User: The target is the bacterial UPF0102 protein A2341_10860: MRETTTRRGQRAESLAATYLEGLGYRIVARNFHARGGEIDIIAFDGEVLCFVEVRSRQGVKFGTPLETIDRRKIRRVATAARSYLEKLERPWPRMRFDAVGIVMSVPPNIELVRDAFEAG

The starting design is a 76-residue minibinder: PSEEERRRATEEAIAHIRGQGAAILTEARELKAEGELETGISSALEVRDRLLFKYRDNPEAQAETVKVFAEVLRRI

Computed backbone of the complex, before any changes:
Amino acid sequence: MRETTTRRGQRAESLAATYLEGLGYRIVARNFHARGGEIDIIAFDGEVLCFVEVRSRQGVKFGTPLETIDRRKIRRVATAARSYLEKLERPWPRMRFDAVGIVMSVPPNIELVRDAFEAG
Amino acid sequence: PSEEERRRATEEAIAHIRGQGAAILTEARELKAEGELETGISSALEVRDRLLFKYRDNPEAQAETVKVFAEVLRRI
Repeated sequence: MRETTTRRGQRAESLAATYLEGLGYRIVARNFHARGGEIDIIAFDGEVLCFVEVRSRQGVKFGTPLETIDRRKIRRVATAARSYLEKLERPWPRMRFDAVGIVMSVPPNIELVRDAFEAG
Repeated sequence: PSEEERRRATEEAIAHIRGQGAAILTEARELKAEGELETGISSALEVRDRLLFKYRDNPEAQAETVKVFAEVLRRI
């Protein structure tokens, strides 16, 4: 079975969403775009509003998908998160930046890091 | 590790197990719909076995893995 890069990326995000829902997260947005940034998944973990980055790679042993997230990506996520928060009726909830790493093997290997990075 | 740290680790393990179960059930059902039921079943068993090994020192997580994946296999 052959997959394109675009279809593989959509599959990884869907796996992440299903995984997070299984943990009890409540997803409120996917593929949120704002000027200067984007967020793959926005969800509540209880009362905490989580901005979730999904990282994936093909089944390779070396390194994890959740290696250090570079500064420019962090700024793009932070920009989009601010845009999302400014649209909330109020008040701003407690917030967290999470990451889901997926090795796209059969079966896939899925890991979550809560509080994976700080925007600032 | 403190008793609180052990409790938190167990809570995290249980959440992870449930998330993995939800994800693999969805994937196995997609494989079934594509005519690859056997692959879906073996994938679910492989995830189960990985979790049993990962949490080999945590009896509560072991029990949760068995429970979650019995349900996954039943629902494929």

Where do they meet?

Expert: The binder's first helix lies against a helical part of the target. Its His16 and Gln20 rest on target Tyr19, with His16 also forming a hydrogen bond. Binder Glu27 makes a salt bridge to target Arg11 and touches Pro108 in a target loop. From the binder's second helix, Ser43, Glu46 and Val47 gather around target Pro107. All structures and binding effects here are computed predictions, not experimental measurements.

User: With that design as the baseline, what does V47K do?

Expert: It is predicted to impair binding. Binder Val47 sits against target Pro107, whereas the lysine variant cannot be placed reliably on the target. A long, charged side chain may suit the proline ring less well than compact, nonpolar valine. The baseline stays.

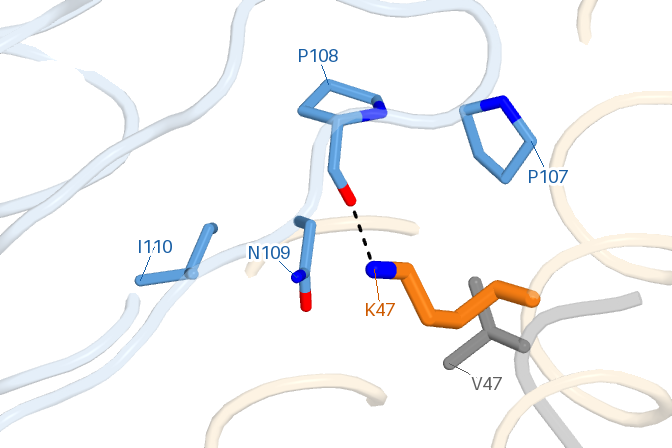
V47K beside target Pro107, Pro108 and Asn109, with the old side chain gray, the new one orange and target residues blue. Here and below, any dashes link polar atoms that lie close in one sampled model; the text goes by what most predictions agree on, which may be fewer bonds.

User: What about I24L, in the first helix?

Expert: This variant is predicted to bind much more weakly. Binder Ile24 only grazes target Pro107 and Pro108, and leucine gives no dependable bound arrangement. Such light contacts do not explain so large an effect.

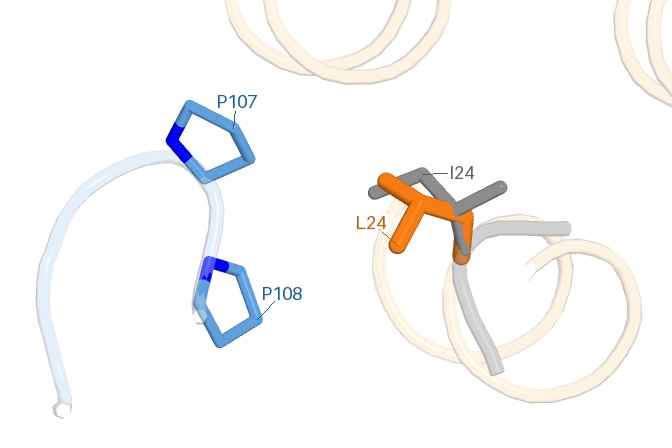
I24L near target Pro107 and Pro108.

User: And G19F?

Expert: The mutation is predicted to be strongly deleterious. Binder Gly19, in the first helix, just brushes target Tyr19, Gly22 and Leu23. There may be no room for a ring where the helices approach, although the variant's placement is too uncertain to confirm that.

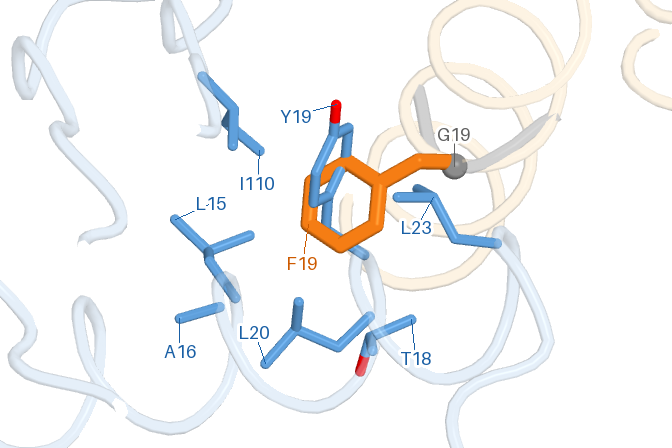
G19F laid onto the earlier design's pose, with target residues including Thr18, Tyr19 and Leu23.

User: How does E30F fare?

Expert: It is predicted to bind much more tightly. Binder Glu30, further along the first helix, has no lasting target contact, while phenylalanine lies against target Arg11 and Ser14. Binder Thr26 also settles onto target Leu15 and Thr18, hydrogen-bonding to the latter. The ring probably offers a broad surface for the arginine side chain and helps seat this stretch of helix. E30F joins the baseline.

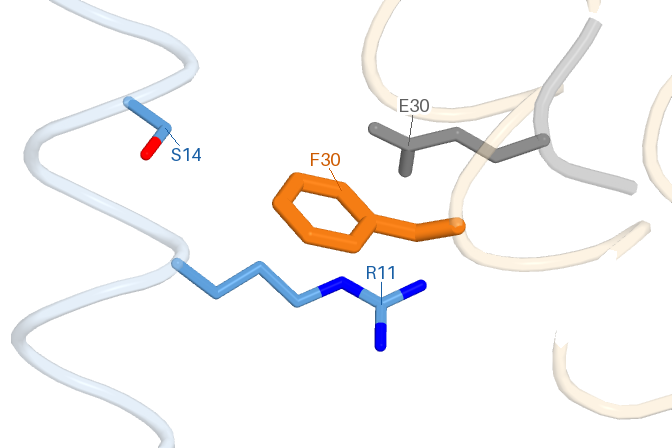
E30F with target Arg11 and Ser14.

User: What does E27Y do from there?

Expert: The result is far inferior by the score. Binder Glu27 pairs with target Arg11 and touches Pro108. Tyrosine keeps the proline contact and reaches target Leu15, but cannot form the salt bridge, and binder Thr26 loses its hydrogen bond to target Thr18. The position seems to prefer an acid to a bulky ring.

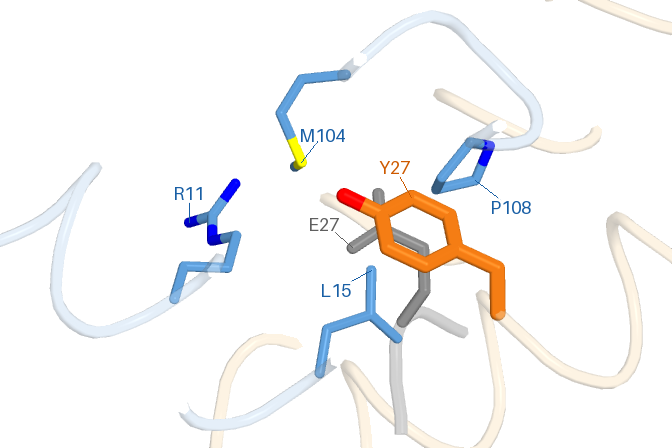
E27Y among target Arg11, Leu15, Met104 and Pro108.

User: What happens with S43A, in the second helix?

Expert: It is predicted to bind worse. Serine and alanine both touch target Pro107, and binder Ile24 now does too. The mutation removes a hydroxyl, but the contacts do not show why that matters.

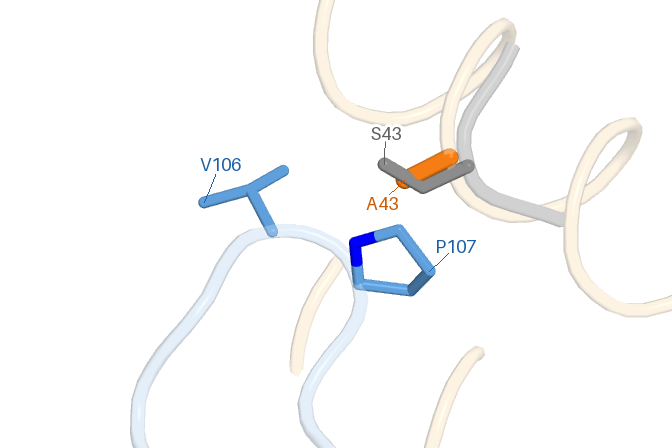
S43A beside target Val106 and Pro107.

User: And V47K on the current baseline?

Expert: Here it is predicted to impair binding severely. Lysine retains valine's contact with target Pro107 and adds a hydrogen bond to the backbone of Pro108, but binder Glu27 loses its salt bridge to target Arg11. Accommodating the longer chain may disturb the neighboring interface. Both steps at this position favor valine.

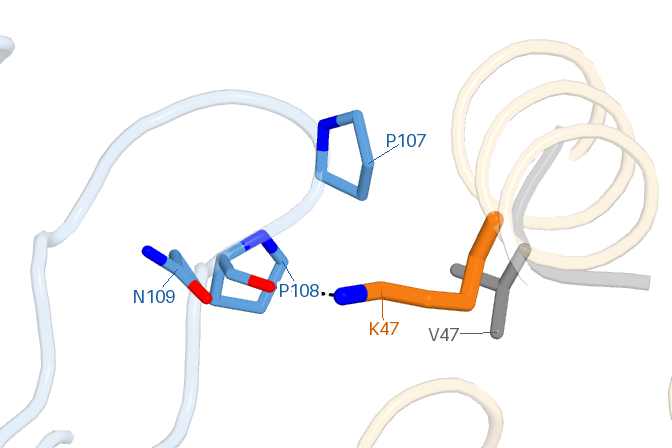
V47K with target Pro107, Pro108 and Asn109.

User: What is the effect of T26E?

Expert: It is predicted to be roughly neutral. Like threonine, glutamate touches target Leu15 and hydrogen-bonds to Thr18, but it trades packing on Thr18 for packing and a hydrogen bond at target Ser14. Meanwhile, binder Ala22 loses target Thr18, binder Phe30 loses target Ser14, and binder Glu34 loses a salt bridge to target Arg11. Gains and losses plausibly cancel, and Thr26 stays.

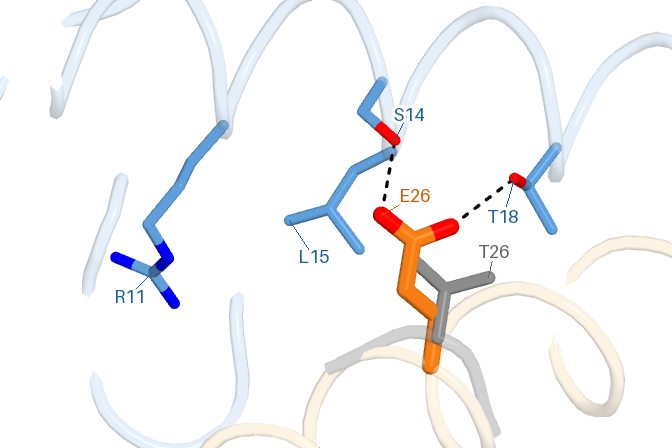
T26E facing target Arg11, Ser14, Leu15 and Thr18.

User: How about A22P?

Expert: That design is predicted to bind far worse. Proline touches target Thr18 as alanine does, and binder Ile24 gains contact with target Pro108, but binder Thr26 comes away from Thr18. Proline lacks the backbone amide hydrogen that a helix uses, so it probably distorts the first helix a turn before Thr26.

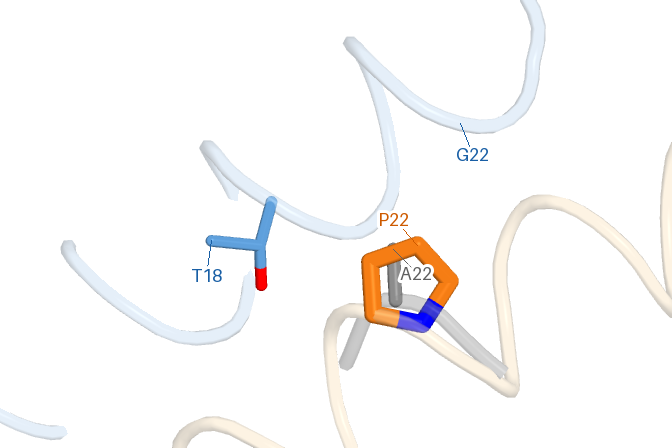
A22P near target Thr18 and Gly22.

User: What does F30H do?

Expert: It is predicted to be highly deleterious. Phenylalanine covers target Arg11 and Ser14, while histidine hardly reaches Arg11. Binder Thr26 also loses its hold on target Leu15 and Thr18, undoing the contacts that come with E30F. A smaller, more polar ring apparently cannot fill the same role.

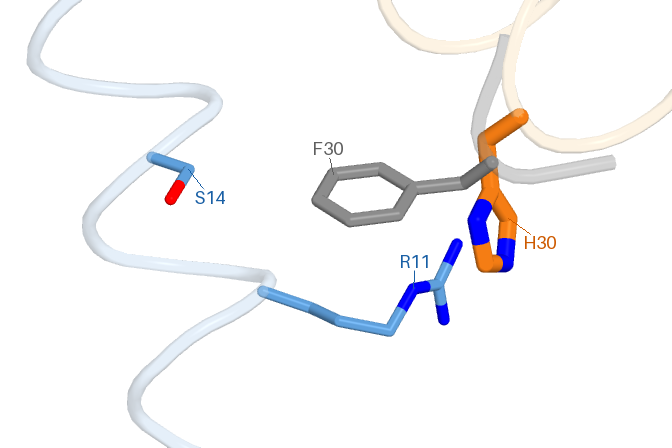
F30H beside target Arg11 and Ser14.

User: And H16E?

Expert: This mutation is predicted to improve binding. In the current baseline, binder His16 only hydrogen-bonds to target Tyr19, whereas glutamate both bonds to it and rests against it. A carboxylate is a good acceptor for a tyrosine hydroxyl, which may contribute. Elsewhere, binder Glu34 ends up near the similarly charged target Glu3. H16E is carried forward with E30F.

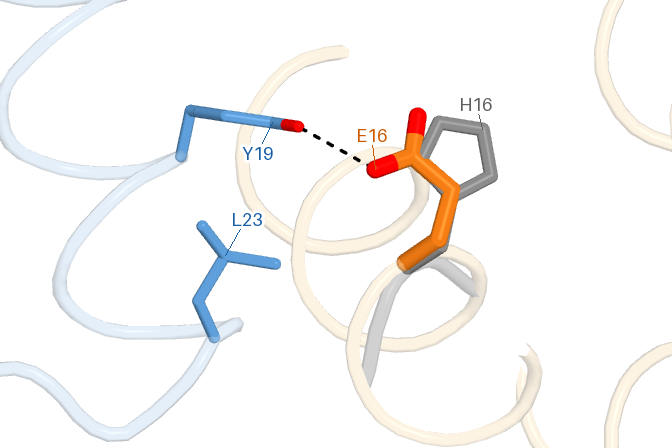
H16E with target Tyr19 and Leu23.

User: What about E16N at that same position?

Expert: The variant is predicted to bind more weakly. Asparagine preserves the hydrogen bond to target Tyr19 but not the packing, although binder Arg50 gains contact with target Pro107. Together with histidine, this suggests that glutamate's reach or charge adds something beyond a hydrogen bond.

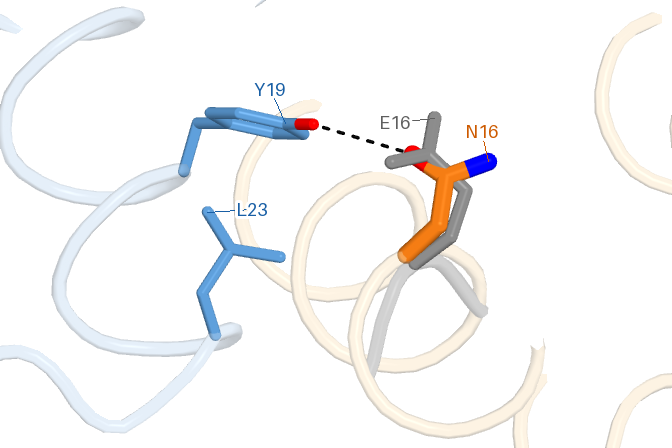
E16N with target Tyr19 and Leu23.

User: How does E27Y behave with Glu16 in place?

Expert: It is again predicted to bind much worse. Tyrosine gives up the salt bridge to target Arg11 while touching Leu15 and Pro108, and this time the binder shifts. Its Gln20, Ala23 and Ile24 meet target Pro107, but its Ala15 and Glu16 leave target Leu23 and Tyr19, respectively. The new loop contacts seem a poor exchange for those along the target helix.

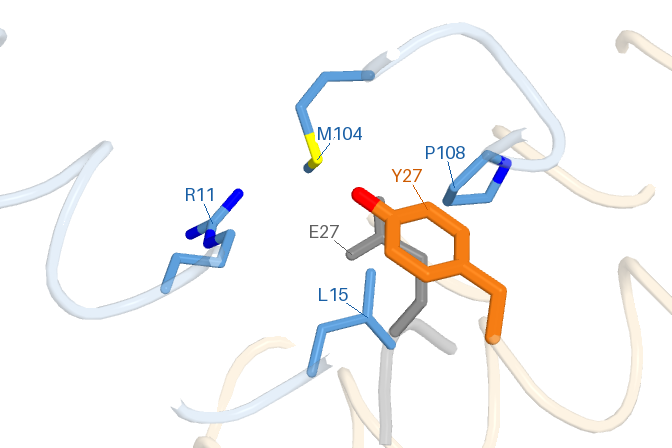
E27Y with target Arg11, Leu15, Met104 and Pro108.

User: What comes of E34Y?

Expert: It is inferior by the score. Binder Glu34, late in the first helix, sits near target Glu3 and pairs with target Arg11. Tyrosine removes both the possible repulsion and the salt bridge, touching target Met1 instead. Binder Thr26 also loses target Leu15 and Thr18, and these combined losses probably outweigh any relief.

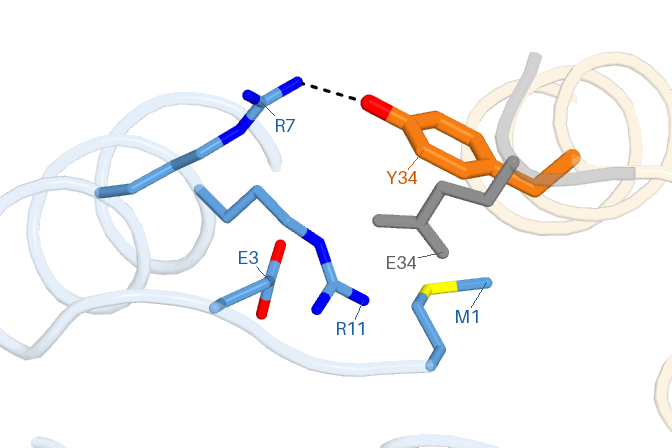
E34Y among target Met1, Glu3, Arg7 and Arg11.

User: And A22F?

Expert: Predicted binding is about unchanged. Phenylalanine keeps alanine's contact with target Thr18 and extends to target Glu21 and Gly22. Binder Arg18 also meets that glycine, and binder Glu34 is no longer close to target Glu3. There appears to be room for a ring but little reward, so the baseline keeps Ala22.

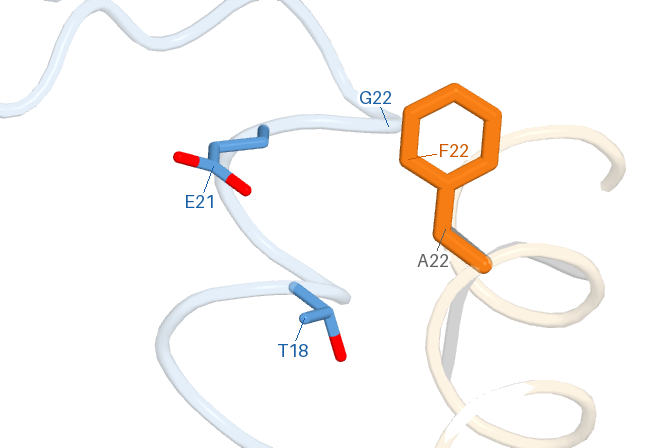
A22F beside target Thr18, Glu21 and Gly22.

User: What does F30W do?

Expert: It is predicted to bind about as well as the baseline. Tryptophan covers target Arg11 and Ser14, as phenylalanine does, and adds Leu15. Binder Glu34 moves away from target Glu3, but binder Thr26 loses its hydrogen bond to target Thr18 and binder Glu27 its salt bridge to target Arg11. The wider ring may compensate, so neither bond looks indispensable. Phe30 stays.

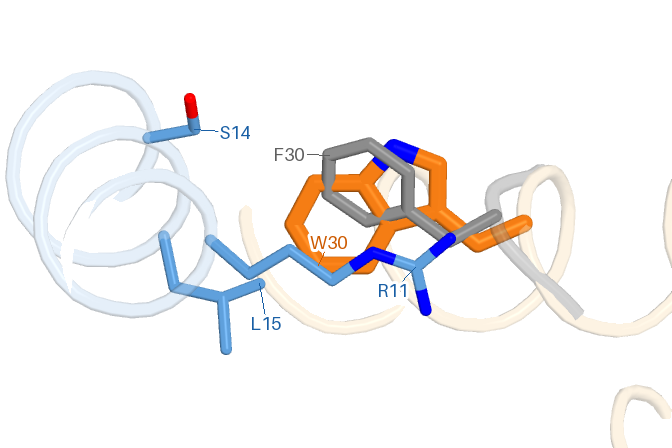
F30W with target Arg11, Ser14 and Leu15.

User: Which design is best overall?

Expert: The one carrying E30F and H16E, which is predicted to bind far better than the start and has a confidently modelled interface: PSEEERRRATEEAIAEIRGQGAAILTEARFLKAEGELETGISSALEVRDRLLFKYRDNPEAQAETVKVFAEVLRRI

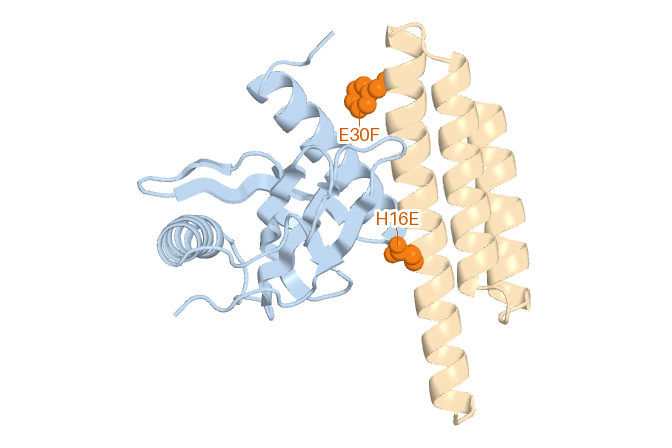
The whole final complex, with the target pale blue, the binder pale orange and the side chains from H16E and E30F as orange spheres.

User: What does this target want from a binder?

Expert: The predictions favor one helix running along the target from Arg11 to Leu23, with a second meeting the Pro107 loop. On the first, binder position 30 does best with a large, hydrophobic aromatic, phenylalanine or tryptophan, against target Arg11 and Ser14. Glutamate is preferred at binder position 16, facing target Tyr19, and at 27 and 34, facing target Arg11. Position 26 accepts threonine or glutamate against target Leu15 and Thr18, and position 22 accepts alanine or phenylalanine. On the second helix, binder Ser43 and Val47 are the favored partners for target Pro107 among those tried.

In the binder, the predictions argue against phenylalanine at 19, proline at 22, leucine at 24, tyrosine at 27 or 34, histidine at 30, asparagine at 16, alanine at 43 and lysine at 47. An added contact alone is no sign of tighter predicted binding, so weigh it against what the rest of the interface gives up.